The antibody Fv in this run covered a mixed surface on a UBC core domain-containing protein from Saccharomycetales: the N-terminal helix, the neighbouring strands and the loops around them. Every structure here was computed, and every verdict on binding came from a prediction, not a measurement.

Target: MHPYHKRLAKEYQAITKANLPGVELVSSEELLSFLFKIHIDNHDLYPDDYYLQVTITDDYPVDSPSVVFINYASSPIPLHPHIYSNGHICLNLLGEDWTPACSIESILLSIQSMLHSNTLAERPPDDAQYTKSAPRDPKRTNFVYHDDNI

Starting Fv: VH: EVQLVQSGAEVKKPGASVKVSCKASGYISGKLFIHWVRQAPGQGLEWIGGISPILGIPKYRQKFQGRVTMTADTSTSTVYMELSSLRSEDTAVYYCARGRYIQSDYRVTVVFDVWGQGTLVTVSS VL: DVQVTQSPSSLSASVGDRVTITCRSSQSVNPNNPFSSLSWYLHKPGKAPQLLIYETSNRASGVPDRFSGSGSGTDFTLTISSLQPEDFATYYCMQRHLGTLTFGQGTKVEIK

Folding the sequences together gives this model.
Amino acid sequence: MHPYHKRLAKEYQAITKANLPGVELVSSEELLSFLFKIHIDNHDLYPDDYYLQVTITDDYPVDSPSVVFINYASSPIPLHPHIYSNGHICLNLLGEDWTPACSIESILLSIQSMLHSNTLAERPPDDAQYTKSAPRDPKRTNFVYHDDNI
Amino acid sequence: EVQLVQSGAEVKKPGASVKVSCKASGYISGKLFIHWVRQAPGQGLEWIGGISPILGIPKYRQKFQGRVTMTADTSTSTVYMELSSLRSEDTAVYYCARGRYIQSDYRVTVVFDVWGQGTLVTVSS
Amino acid sequence: DVQVTQSPSSLSASVGDRVTITCRSSQSVNPNNPFSSLSWYLHKPGKAPQLLIYETSNRASGVPDRFSGSGSGTDFTLTISSLQPEDFATYYCMQRHLGTLTFGQGTKVEIK
């Protein structure tokens, strides 16, 4: 039995009960992959709904999940200096700052905060080069050009 | 290496219920879901729903909502599918199948790579 | 509800023939949506179904090279390049979309 199955079930139940403002669980595939709809109220850069895929890794929660924005239902990838046009997210929580105490809810709140706090209508400066050669799974990449303070 | 063994054939009258078991031998992981698929005589395959044997959380096709209950017993590695208010149209071979998780990059794909032997359920007056 | 339709419903063929089966879905399999996929299964009377192809074109373990899958969007194809005696069976496509699984009605391949 995988030691973290009870934790995933509890997180799923908490997410469905929490009714987080601006977050809707659209689908969960056998509690291993999740599709969330993110809405940012009263923000000029983010008038749309945005779709975030969270995929549980084999070592979760010791290792962070795979987190990526996707072009679901023709919704765009949010424009942000730390979000690439392919949906990859340069965020310390998803890498260096991840700890086993972090959760899917922690990720959702951090993503909302990241979008809410942004005023710059731009992509990372290396977007064109990164997206040309990047692996599909952001867990297999190294964000060489990102600002380490986000 | 993983095998699914189902309970034996059942004969039921309309309006009754049937409960079919599916026992998994071998390793069970958190990536495992057991699904139920049936085939009525002269018909194709029809997905009914699935359940995680470890988490006990079922998912049902909408057509069967209210008539189907799936449960799991983790101590025996067994799942159960109970179908109530049986009709003659429910006569079918019922299969359980392992939903195998295949991950490639960020994509998650589930396929049915191990199947039980099938359980014939006959509903007749 | 997703509708999945196969063509033809049945066909007769000889050993060595090239066989093509098509599958059409009312719901597009979008390559940017990881929650949609199409697979192919083989089913012989008295036996459990067997996985042949997953994610449109990937052969499952142990499946011979004569089986291939292709397609995109709403239209998909299973091809058997040189039919063998053990290939006479009923073939099903299946679409998984947002956790719901829908089988096509099946294509019976019979010996001529």

Numbering is sequential along each chain rather than by an antibody scheme. Residues without a heavy-chain or light-chain label belong to the target. Each trial was built on the best design so far, called the reference.

## Trial 1: CDR-H3

The first replacement was heavy-chain Y101F. The starting Fv could not be placed reliably, so the tyrosine's contacts were unknown. Predicted affinity was higher, and the variant became the reference. The phenylalanine lay against Leu32 and Ser33, suggesting that this spot suited a ring with no hydroxyl to bury.

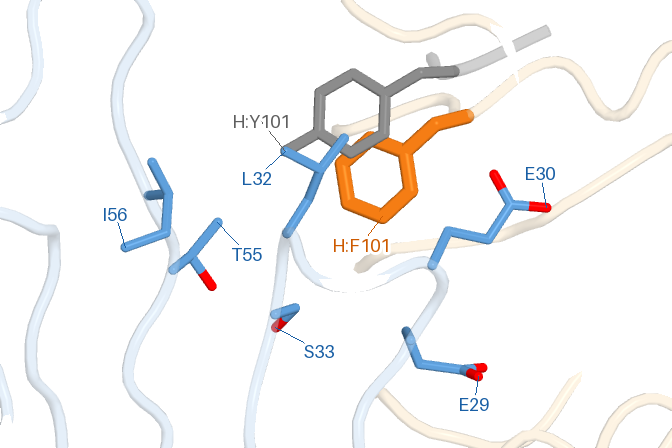
Heavy-chain Y101F near Leu32 and Ser33, with the old side chain gray, the new one orange and target residues blue. Only one of the repeated predictions is pictured each time, with dashes for its possible hydrogen bonds; the discussion ignores those that don't recur across predictions.

## Trial 2: CDR-H1 and H3

Heavy-chain F33N, F101Y and D105H replaced residues that had touched, respectively, Glu30, the Leu32–Ser33 pair and Arg136. Predicted binding was far weaker, and no reliable pose remained. Restoring the hydroxyl probably contributed, given trial 1, though the other replacements may also have hurt.

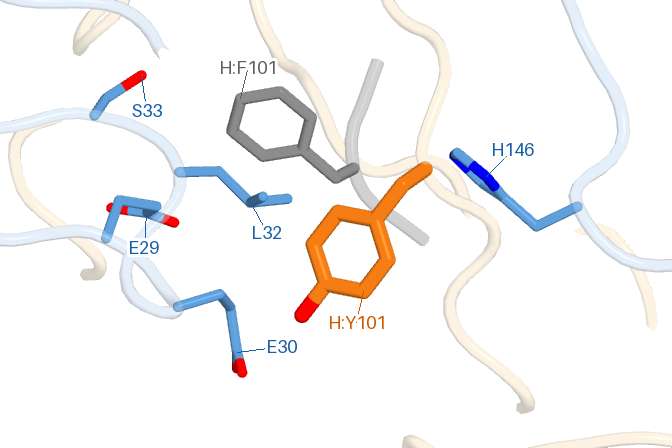
Heavy-chain F101Y beside Glu30, Leu32 and Ser33.

## Trial 3: CDR-H1 and H2

Next came heavy-chain G30F, K31R and L55Q. The glycine had no consistent partner, the lysine touched Leu32 and paired with Asp58, and the leucine met His5 and Leu31. The set was predicted to stabilize the complex and was kept.

The phenylalanine reached Leu8, and the arginine preserved the lysine's contacts. The glutamine stayed on Leu31 while hydrogen-bonding to the backbone of His5 and Ala9, and heavy-chain Ile57 gained Gln13. Fuller engagement of the helix was the likely benefit, though no single replacement could be credited.

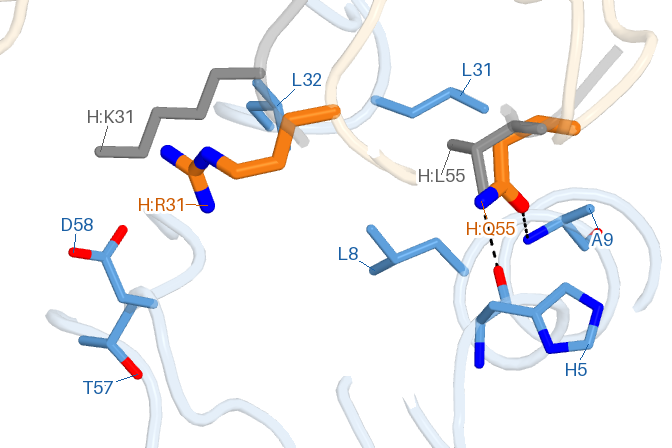
Heavy-chain L55Q and K31R with His5, Ala9, Leu31, Leu32 and Asp58.

## Trial 4: CDR-H2, L1 and L3

Heavy-chain Q55L removed that helix-binding amide, while light-chain P34V and R96N replaced a proline resting on Ile70 and an arginine salt-bridged to Glu29. The variant was expected to be a much weaker binder. It had no dependable pose, so the loss of polar contacts was only a plausible explanation.

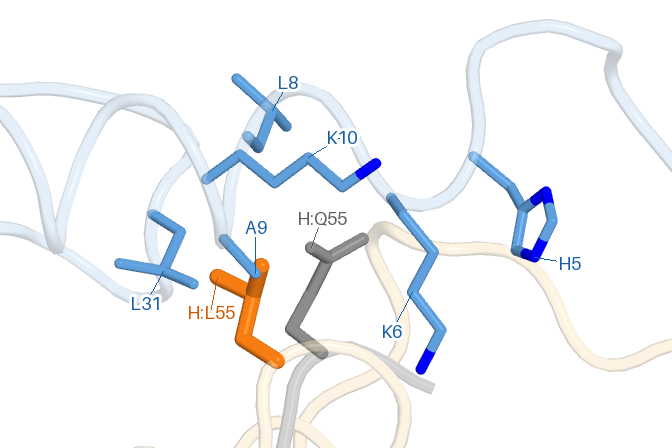
Heavy-chain Q55L, overlaid on the reference pose, near His5, Ala9 and Leu31.

## Trial 5: CDR-H1, H2 and L3

Heavy-chain F30M and I54E accompanied light-chain G99H. The phenylalanine had touched Leu8, the isoleucine had met His5 and bonded through its backbone to Lys6, and the glycine backbone had bonded to Glu29. Predicted affinity was far lower, and the Fv could not be positioned with confidence. A partly buried carboxylate or crowding at the former glycine might have been responsible.

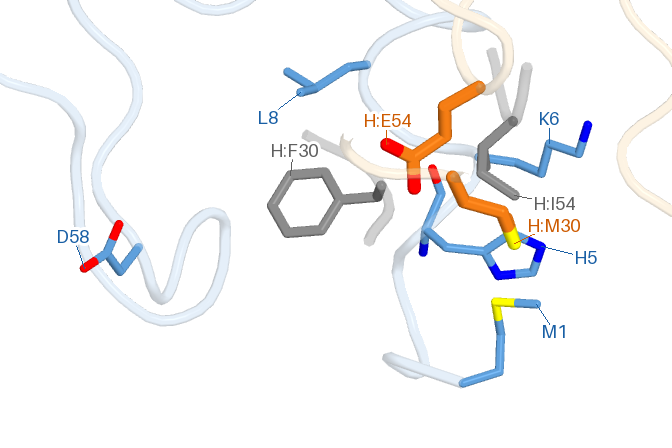
Heavy-chain I54E and F30M, overlaid on the reference pose, near His5, Lys6 and Leu8.

## Trial 6: CDR-H3 aromatics

Heavy-chain F101I and Y106A replaced the ring on Leu32 and Ser33 and a tyrosine that both leaned on and hydrogen-bonded to Arg136. The pair was predicted to destabilize the complex severely. The isoleucine touched Glu30 and Leu32 but missed Ser33, the alanine kept only a backbone hydrogen bond to Gln53, and heavy-chain Ile57 left Gln13. The smaller side chains probably could not cover what the rings had.

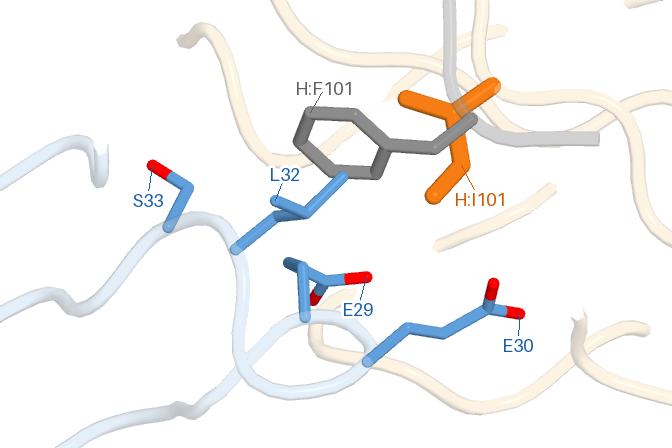
Heavy-chain F101I with Glu30, Leu32 and Ser33.

## Trial 7: CDR-H3 and L3

Heavy-chain V110A shortened a valine touching Glu30, and light-chain R96E reversed the charge paired with Glu29. Predicted binding was much weaker, with no trustworthy pose. Repulsion between glutamates was a likely cause, although the valine's share could not be separated.

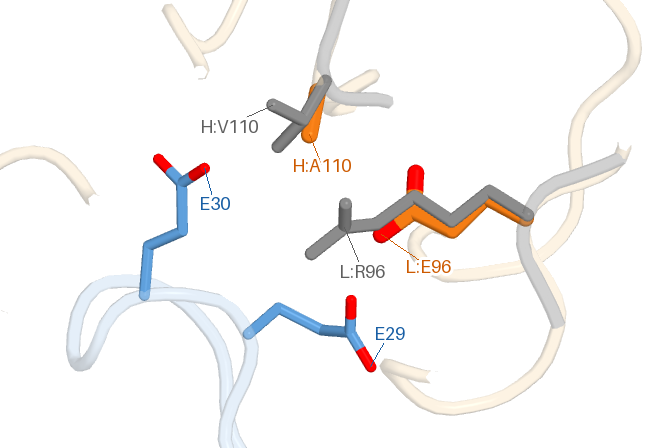
Heavy-chain V110A and light-chain R96E, overlaid on the reference pose, beside Glu29 and Glu30.

## Trial 8: CDR-H1 and L3

Heavy-chain S29D and light-chain L101Y changed residues with no persistent target contact. Predicted affinity was higher, and both were carried forward.

The aspartate only grazed His5, and the tyrosine brushed Glu29 and Glu30. The pose moved, bringing heavy-chain Phe30 onto Met1 and heavy-chain Arg31 from Asp58 to His5, while heavy-chain Gln55 lost its bonds to the helix backbone. These exchanges did not clearly explain the gain.

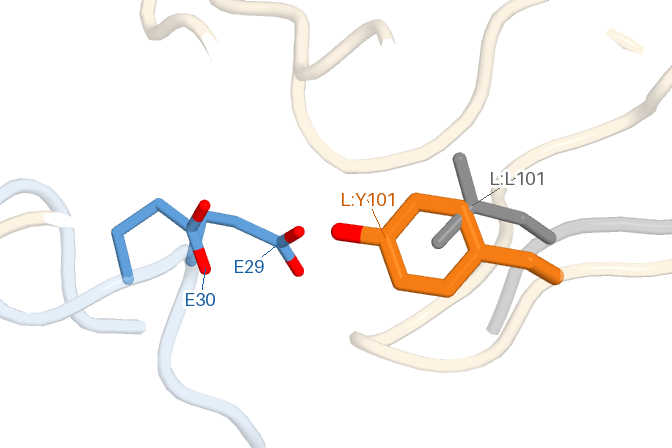
Light-chain L101Y beside Glu29 and Glu30.

## Trial 9: Asparagines in CDR-H3

Heavy-chain R100N and Y106N replaced an arginine skimming Glu30 and the tyrosine now lying against Val68 and Arg136. This design was expected to be a far weaker binder. The first asparagine had no steady partner, the second retained just the backbone bond to Gln53, and a shift pulled heavy-chain Arg31 off the helix. As in trial 6, losing the tyrosine ring was a plausible cost.

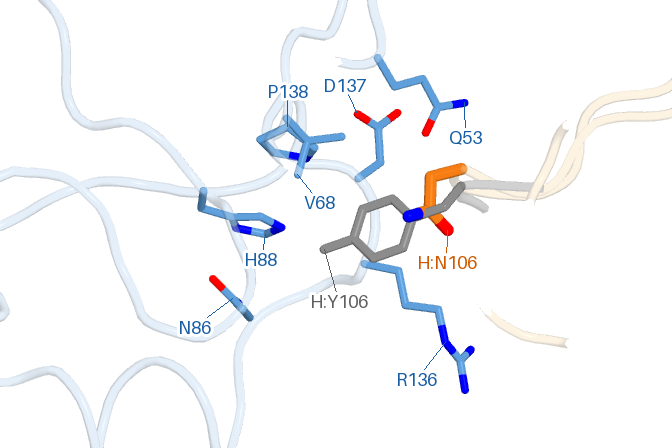
Heavy-chain Y106N with Gln53, Val68 and Arg136.

## Trial 10: CDR-H2, H3 and L3

Heavy-chain I54Y and Y106H came with light-chain G99D. The isoleucine had contacted Met1, Lys6 and Ala9; the tyrosine, Gln53, Val68 and Arg136; and the glycine, Glu29. Predicted affinity was much lower. The Fv shifted, and none of the new residues held a lasting contact. Extra bulk at the helix, an acid near Glu29 or the smaller ring could each have contributed.

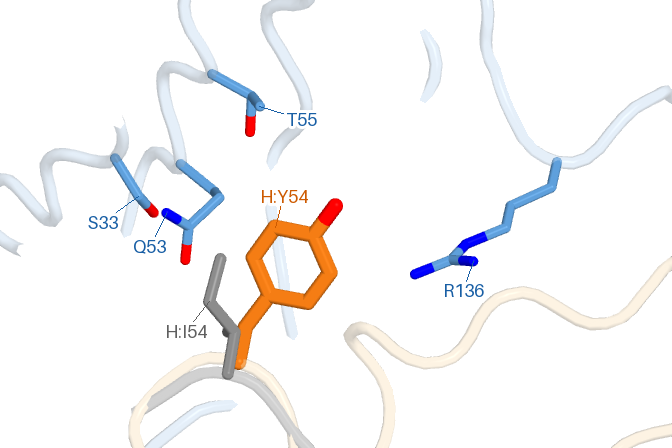
Heavy-chain I54Y, with the old binder overlaid on the new pose, shown with Ser33, Gln53, Thr55 and Arg136.

## Trial 11: An isomer in CDR-H1

Heavy-chain L32I altered a leucine in contact with Glu30. Alone, it was predicted to destabilize the complex greatly, and no credible pose emerged. Branching nearer the backbone may have disturbed the loop, but there were no contacts to confirm this.

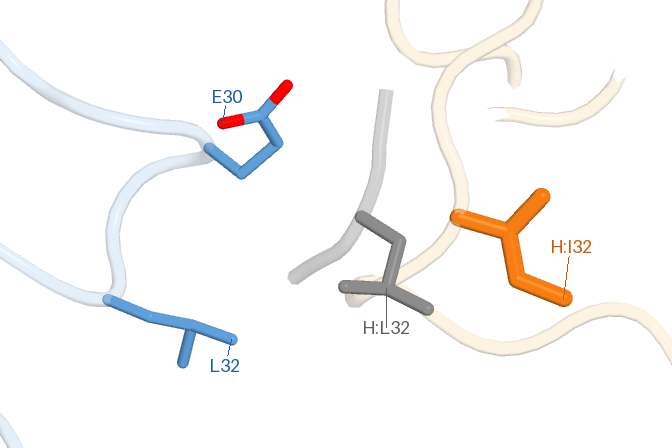
Heavy-chain L32I near the target's Glu30 and Leu32.

## Trial 12: CDR-H2 and L3

Heavy-chain P53L replaced a proline without regular target contact, and light-chain R96N removed the salt bridge to Glu29. Predicted binding was stronger, making this the reference.

The asparagine hydrogen-bonded to Glu29, while the leucine found no steady partner. In the adjusted pose, heavy-chain Phe30 moved from Met1 to Leu8, heavy-chain Arg31 returned from His5 to Asp58, and heavy-chain Gln55 again bonded to the helix backbone. Removing the proline may have let the loop settle. Light-chain R96N had also appeared in trial 4, so that loss probably depended on the surrounding sequence.

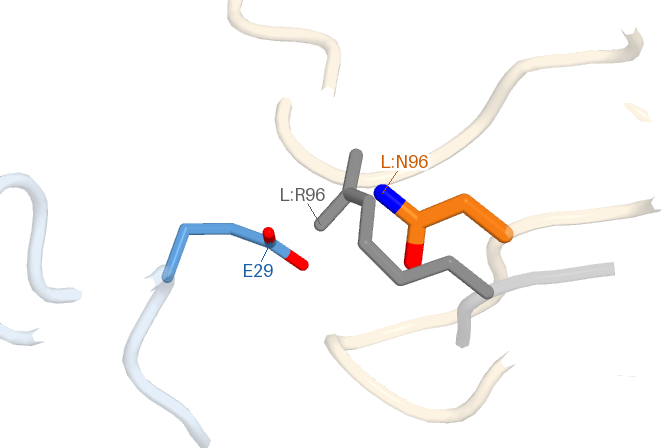
Light-chain R96N beside Glu29.

## Trial 13: CDR-H2, H3 and L1

Heavy-chain Q55M and V108H were combined with light-chain F35R. The glutamine had bonded to the backbone of His5, Leu8 and Ala9, the valine had touched Glu29, and the phenylalanine had covered Ser27–Glu29 and Ser33–Leu35. Predicted affinity was lower.

The methionine lay along the helix without hydrogen bonds, and heavy-chain Phe30 lost Leu8. The histidine and arginine both bonded to Ser33 and Gln53, and the arginine also bonded to Ser27 and paired with Glu29. These polar gains apparently did not repay the lost backbone bonds and aromatic packing.

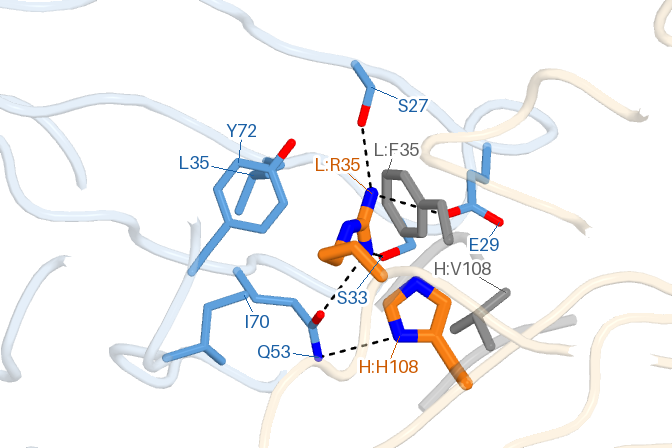
Light-chain F35R and heavy-chain V108H with Ser27, Glu29, Ser33 and Gln53.

## Trial 14: CDR-L1

Light-chain N32P replaced an asparagine that touched Asn71 and hydrogen-bonded to its backbone. Predicted binding was essentially unchanged, and the reference stayed. The proline kept the contact without the bond, suggesting that the bond contributed little.

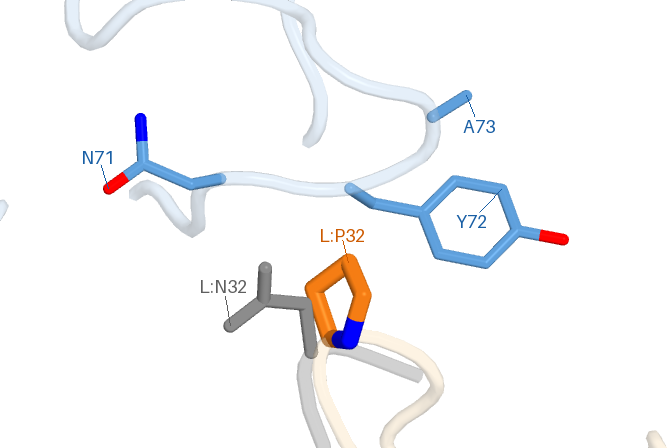
Light-chain N32P with Asn71 and Tyr72.

## The resulting design

The best design came from trial 12 and was expected to be a far stronger binder than the start. It carried heavy-chain S29D, G30F, K31R, P53L, L55Q and Y101F, with light-chain R96N and L101Y.

Final Fv: VH: EVQLVQSGAEVKKPGASVKVSCKASGYIDFRLFIHWVRQAPGQGLEWIGGISLIQGIPKYRQKFQGRVTMTADTSTSTVYMELSSLRSEDTAVYYCARGRFIQSDYRVTVVFDVWGQGTLVTVSS VL: DVQVTQSPSSLSASVGDRVTITCRSSQSVNPNNPFSSLSWYLHKPGKAPQLLIYETSNRASGVPDRFSGSGSGTDFTLTISSLQPEDFATYYCMQNHLGTYTFGQGTKVEIK

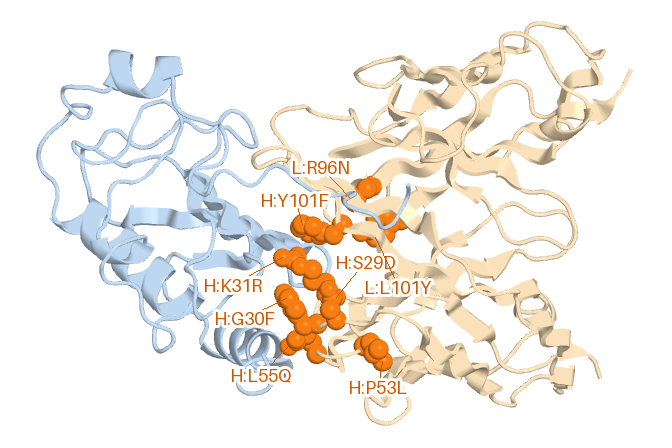
The final complex, with the target pale blue, the binder pale orange and side chains that differ from the start as orange spheres.

## What the predictions favored

Across the strands and loops, the predictions favored aromatic rings: heavy-chain Phe101 on Leu32 and Ser33, heavy-chain Tyr106 against Val68 and Arg136, and light-chain Phe35 between Ser27 and Leu35. Only the first was tested alone. Along the helix, they favored nonpolar heavy-chain Phe30, Ile54 and Ile57 around the backbone-bonding amide of heavy-chain Gln55, with heavy-chain Arg31 paired to nearby Asp58. Glu29 was well served by neutral hydrogen bonds from light-chain Asn96, light-chain Tyr101 and the light-chain Gly99 backbone.

The clearest things to avoid were isoleucine at heavy-chain position 32 and tyrosine at heavy-chain position 101. More tentatively, since the replacements came in groups, the predictions disfavored acids facing Glu29, charge or bulk at heavy-chain position 54, and loss of the interface rings.